# A helical minibinder against an Rrf2 family regulator

The target is an Rrf2 family transcriptional regulator from an unclassified Sulfurospirillum.

Target sequence: MALVSTKGMYGLSALYEIYLSNSLKPIQSRDIAQKANIPQTYLEQILLILKKEKFVKSTRGVHGGYMLNIDANSIKIKDVFLALEKNLNIVETKTGNSVLDKFYDEYTKQLHQLLDLSLSELHHKYKQKRTISYTTFGL

Starting minibinder: SLSEETRAMIFESMRSVDERQDYLFDRAQESMAQEETEGSRAYRLMLFREYRALQRMYEMLEAMLQ

This is the structural model for those sequences.
Amino acid sequence: MALVSTKGMYGLSALYEIYLSNSLKPIQSRDIAQKANIPQTYLEQILLILKKEKFVKSTRGVHGGYMLNIDANSIKIKDVFLALEKNLNIVETKTGNSVLDKFYDEYTKQLHQLLDLSLSELHHKYKQKRTISYTTFGL
Amino acid sequence: SLSEETRAMIFESMRSVDERQDYLFDRAQESMAQEETEGSRAYRLMLFREYRALQRMYEMLEAMLQ
């Protein structure tokens, strides 16, 4: 069983596709679903949560869809997961064993530190740069 | 240190560079899939030169975030 739920994974994936759409126009939910490979009905549930939490906004009509509601550098990944998950702890309760409790606390702390970045920072930290040469352009 | 507003502007500029670079790469791939002409190679050279210039700009912007 994965540490990040399917709901959390799909929620971040949907938000990231909205970010990539370069918000001049809203992106339609069907295009989000296609690009992020998310079942349409599940995506619609996720988008309601993201909208309720003010990460995204929607518009109606033939040109409607979703766009970011706040600047991407202000959207913290930790907060996105907190909105989609119940909590971000490795374990639900203390075990009563001081060695194991310290181990689990340290693991949880490292997870929180990894998630303490903005959507903009996530994109630029992990975007793979192409190795580009003359031959890549057929030259 | 940079303000949050300045950091946001730098990230947006880096994103704009990324998007333009993706566009140039895609145009080059489309050109390569077609029959080669004298003009098609000149076109791809123009695309490549812009791509390289944008890469230098990206690196400068990235360095400003340090």

All structures and binding effects described here are computed, and none has been measured.

## The target's C-terminal tail and the region around L20

The first candidate carries E19Y+F48Q, and its predicted affinity is about the same as that of the starting design, which remains the baseline. In binder helix 1, E19 trades a hydrogen bond to target N22 for a tyrosine that lies against target L20 and bonds to its backbone. In helix 2, F48 spans target I132, S133, Y134, F137 and L139, whereas the smaller, polar glutamine reaches only F137 and L139. A gain at one site may offset a loss at the other.

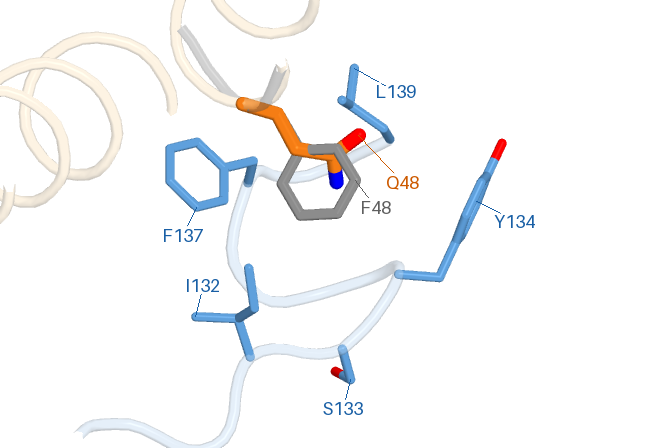
Binder F48Q beside target I132, S133, Y134, F137 and L139, with the old side chain gray, the new one orange and target residues blue. Throughout, dashed lines are the polar contacts of just the one model drawn; the text follows the consensus of the predictions, so the two can differ.

E12R is expected to strengthen the complex and becomes the baseline. The glutamate, in helix 1, has no steady partner, while arginine forms a salt bridge with target D71. Placing a positive charge near this acidic loop residue is the likely benefit. Binder R15 also gains a hydrogen bond to the backbone of target S21.

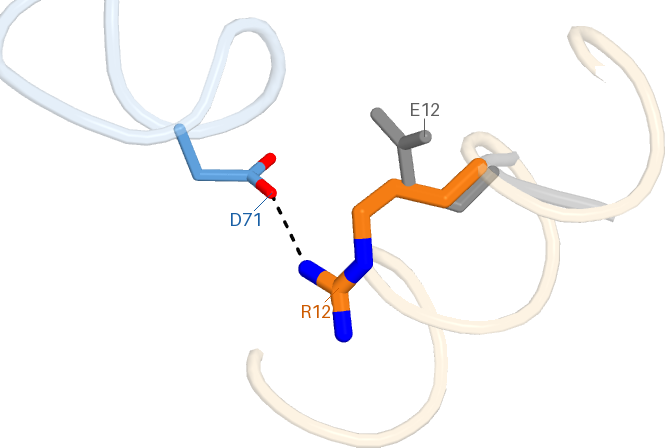
Binder E12R with target D71.

When R15L+D18P+R41E is introduced, predicted binding weakens greatly and no reliable bound structure emerges. In the baseline, binder R15 hydrogen-bonds to the backbone of target Y19, L20 and S21, binder D18 pairs with target K127, and binder R41 rests on target L139. Leucine cannot make those side-chain hydrogen bonds, proline removes a charge and tends to disrupt helices, and glutamate brings negative charge near the target's C-terminus. Any of these could contribute.

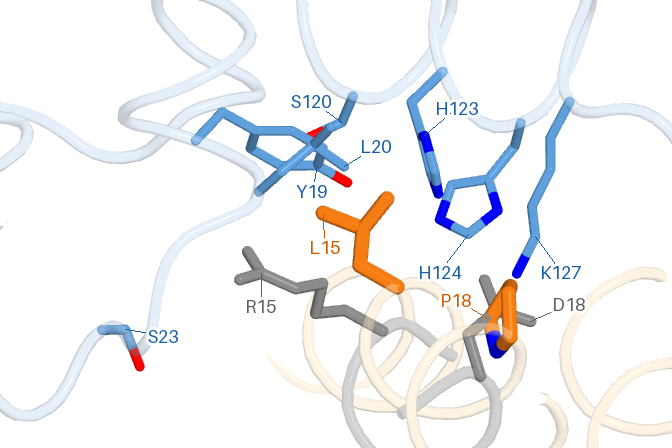
Binder R15L+D18P laid onto the baseline pose, with target Y19, L20, S23, S120, H123, H124 and K127.

## Around target K127 and R130

Predicted affinity improves with D18E, which joins E12R in the baseline. Glutamate keeps the salt bridge to target K127 and adds a hydrogen bond to target H123, so its extra methylene plausibly helps it reach both. Binder E62 gains a hydrogen bond to target H124, although binder R15 loses its contacts with target Y19 and S21.

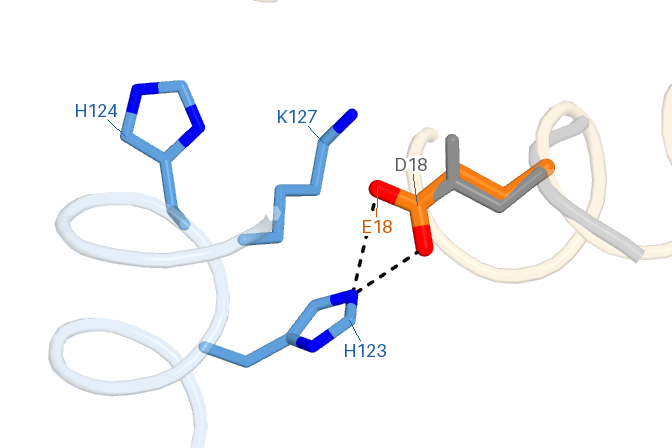
Binder D18E with target H123, H124 and K127.

F25Y is expected to leave the complex about as stable as before and is not retained. The phenylalanine in helix 1 lies against target R130, I132 and T136, but tyrosine keeps only T136, and its hydroxyl finds no steady partner. A distant hydrogen bond from binder E4 to target N73 may compensate.

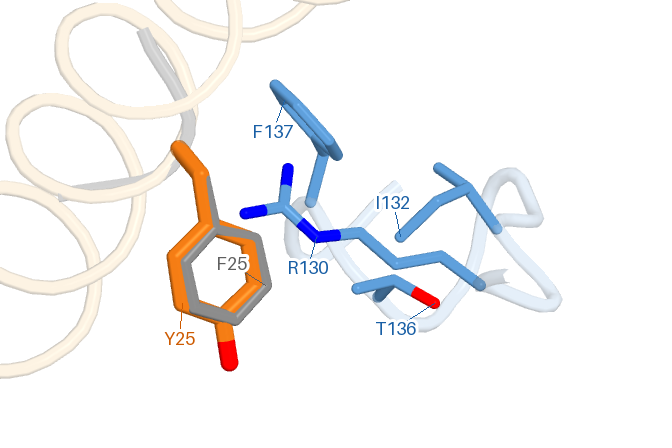
Binder F25Y with target R130, I132, T136 and F137.

With D22E, predicted binding is essentially unchanged, and the baseline stands. The aspartate's salt bridge to target R130 disappears, and glutamate makes no lasting contact, while binder R15 regains target Y19. Lengthening an acid, useful at position 18, brings nothing here, and this salt bridge appears dispensable.

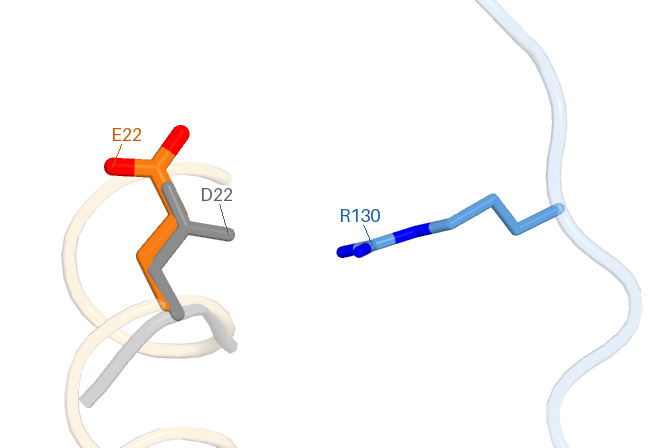
Binder D22E with target R130.

## The two ends of the interface

Predicted affinity for R7I+F25W+R44D falls sharply, and the binder cannot be placed with confidence. Isoleucine cannot replace the salt bridge from binder R7 to target E121. Aspartate cannot donate the hydrogen bonds that binder R44 makes to the backbone of target F137 and G138. Tryptophan may also crowd the site beside target R130, but the three effects cannot be separated.

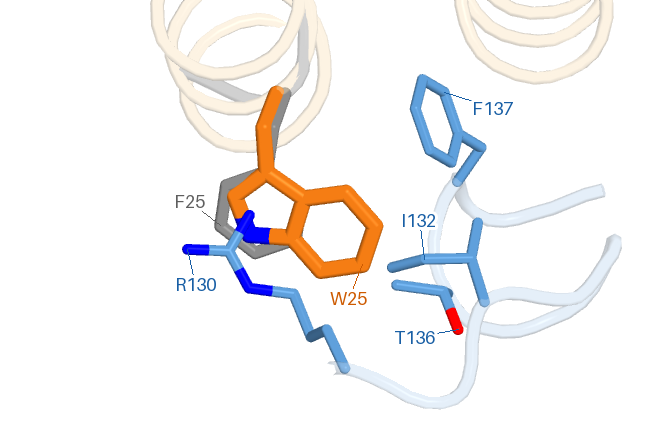
Binder F25W laid onto the baseline pose, with target R130, I132, T136 and F137.

F11K+L47I is expected to weaken the complex severely, leaving no trustworthy model of it. Binder F11 sits among target N73, S120, E121 and H124, and binder L47 touches target F137. Lysine gives up a broad, flat ring, and the β-branched isoleucine changes the shape offered to F137. Whatever attraction the lysine has for E121 does not rescue this candidate.

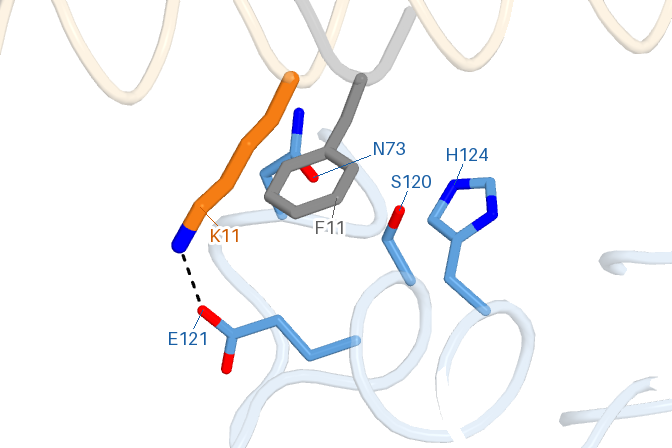
Binder F11K with target N73, S120, E121 and H124.

When F11A+R44Q enters the baseline, predicted binding is far weaker, again without a dependable structure. Alanine leaves the space of the F11 ring largely empty, and glutamine is a shorter, uncharged substitute for the arginine that holds the target's tail backbone. Both candidates lacking a ring at position 11 fare badly, which suggests that it matters, though each carries a second mutation.

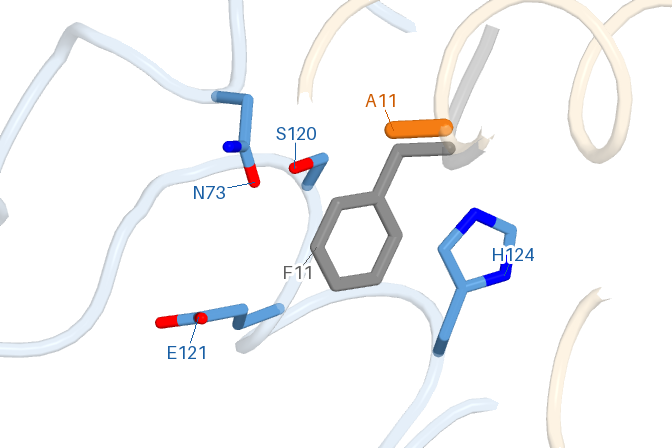
Binder F11A with target N73, S120, E121 and H124.

## The rim near target N22

For E19H, predicted affinity is about level with the baseline. Binder E19 by now only grazes target N22, and histidine merely brushes target L20, S21 and N22. Binder R15 regains contact with target Y19, to no evident advantage.

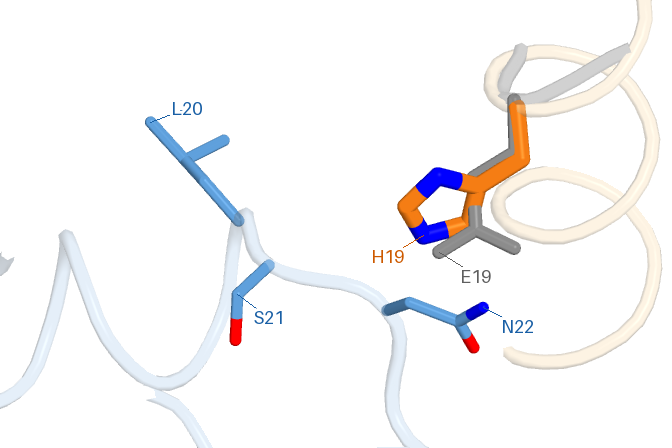
Binder E19H with target L20, S21 and N22.

E19K is likewise expected to leave the complex much as it is, and neither mutation is carried forward. Lysine makes only glancing contact with target S21, N22 and S23. Tolerance of a full charge reversal suggests that position 19 faces mostly solvent.

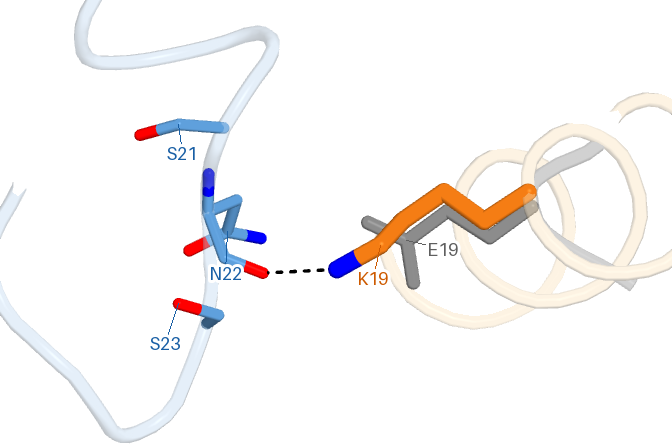
Binder E19K with target S21, N22 and S23.

## Around target I132 and F137

When Y51L is introduced in helix 2, predicted binding barely moves, so the baseline is kept. Leucine touches target I132 and F137, as tyrosine does. Nearby, binder F25 gains target F137 and binder Q55 gains target I132, while binder Q29, R44 and L47 each lose a contact with the tail. The large ring at position 51 seems unnecessary.

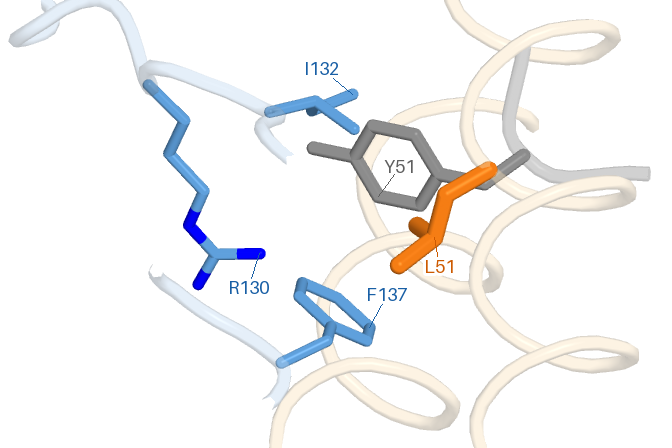
Binder Y51L with target R130, I132 and F137.

Predicted affinity rises with F25E+Y51G, and both mutations enter the baseline. Where phenylalanine only leans on target R130, glutamate forms a salt bridge with it and also lies against target T136 and F137. Glycine gives up nearly all of the tyrosine's contact, just skimming target I132. Binder Q21 now hydrogen-bonds to R130, and binder Q55 reaches I132. Removing two rings may let the tail settle against a better-matched surface, but neither mutation is tested alone.

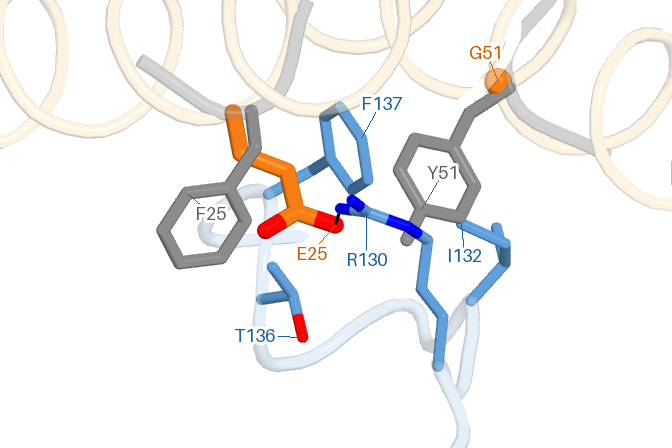
Binder F25E+Y51G with target R130, I132, T136 and F137.

## The H124 patch and the flanks of the tail

F11Y is expected to make little difference to the complex and is set aside. Tyrosine occupies the same site among target N73, S120, E121 and H124, so the hydroxyl is accommodated without clear benefit. Binder Y58 gains a hydrogen bond to H124 as binder E62 stops resting against it.

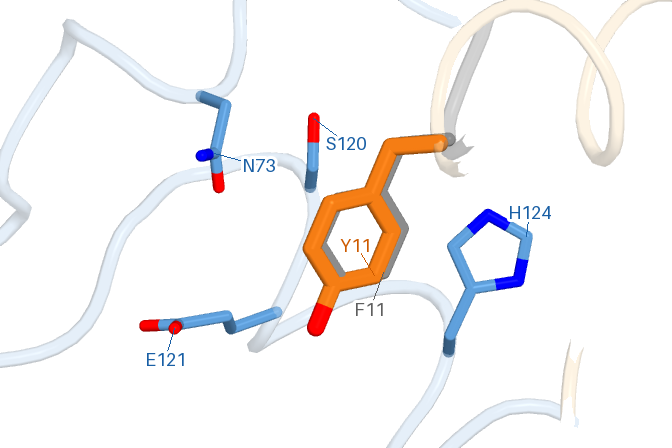
Binder F11Y with target N73, S120, E121 and H124.

With A8F+E25Q+R41Y, predicted binding drops steeply, and no convincing complex forms in the model. Binder A8 lies just within reach of target D71 and N73, where a phenyl ring may not fit. Glutamine removes the charge that pairs binder E25 with target R130, and tyrosine replaces an arginine in light contact with target G138 and L139. The loss cannot be assigned to one mutation.

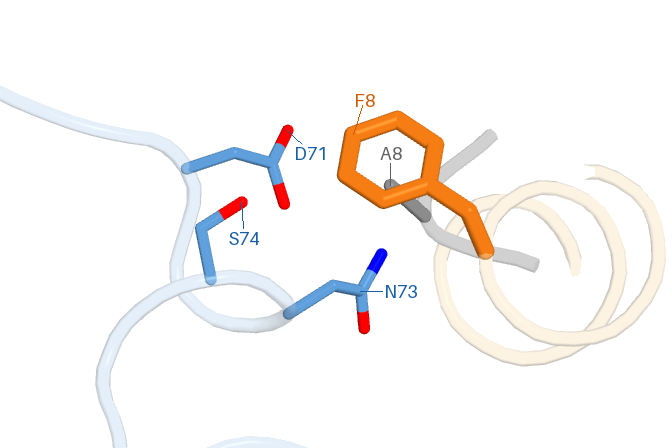
Binder A8F with target D71, N73 and S74.

Predicted affinity for F11Y+G51A+R52V is improved, making this candidate the baseline. Binder Y11 keeps the phenylalanine's contacts. Alanine restores contact with target I132 and F137 and suits a helix better than glycine, while valine replaces arginine with a compact nonpolar group against I132. Binder Y58 hydrogen-bonds to target H124, and binder E62 gains a salt bridge with target K129. Since F11Y alone changes little, the gain probably depends on one or both helix 2 mutations.

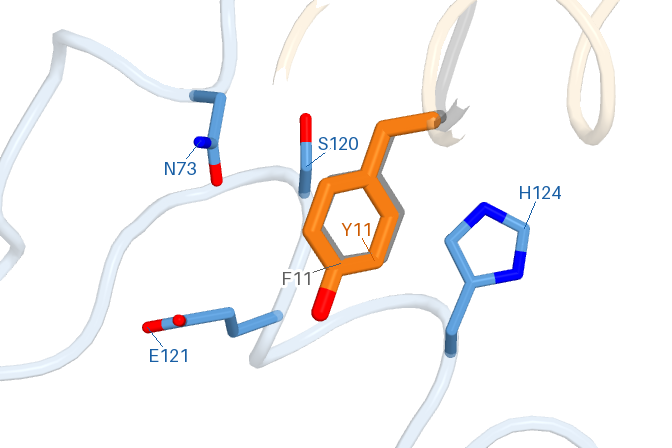
Binder F11Y with target N73, S120, E121 and H124.

## What the target asks of a binder

The best design differs from the start by F11Y+E12R+D18E+F25E+Y51A+R52V. It is predicted to bind far better, with a confidently modelled interface.

Final minibinder: SLSEETRAMIYRSMRSVEERQDYLEDRAQESMAQEETEGSRAYRLMLFREAVALQRMYEMLEAMLQ

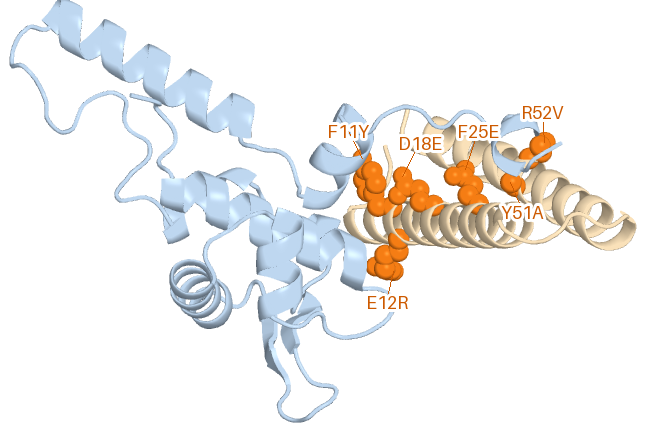
The whole final complex, with the target pale blue, the binder pale orange and side chains that differ from the start as orange spheres.

Along binder helix 1, the predictions favor an aromatic ring, phenylalanine or tyrosine, at position 11, with complementary charges on either side. Binder R7 and R12 face target E121 and D71, binder E18 faces target H123 and K127, and binder E25 faces target R130. Among these, only E12R and D18E show a predicted gain in isolation. Position 19 is permissive, and position 22 accepts either acid.

Along helix 2, they favor a nonpolar bed for target I132, F137 and L139, formed by binder L45, L47, F48, a small residue at 51 and valine at 52. Binder R44 holds the tail's backbone in the model.

Changes to avoid include removing the ring at 11, replacing R44, putting proline within helix 1 and adding bulk at position 8. Each appears only in combined mutations with large predicted losses, so these cautions remain inferences.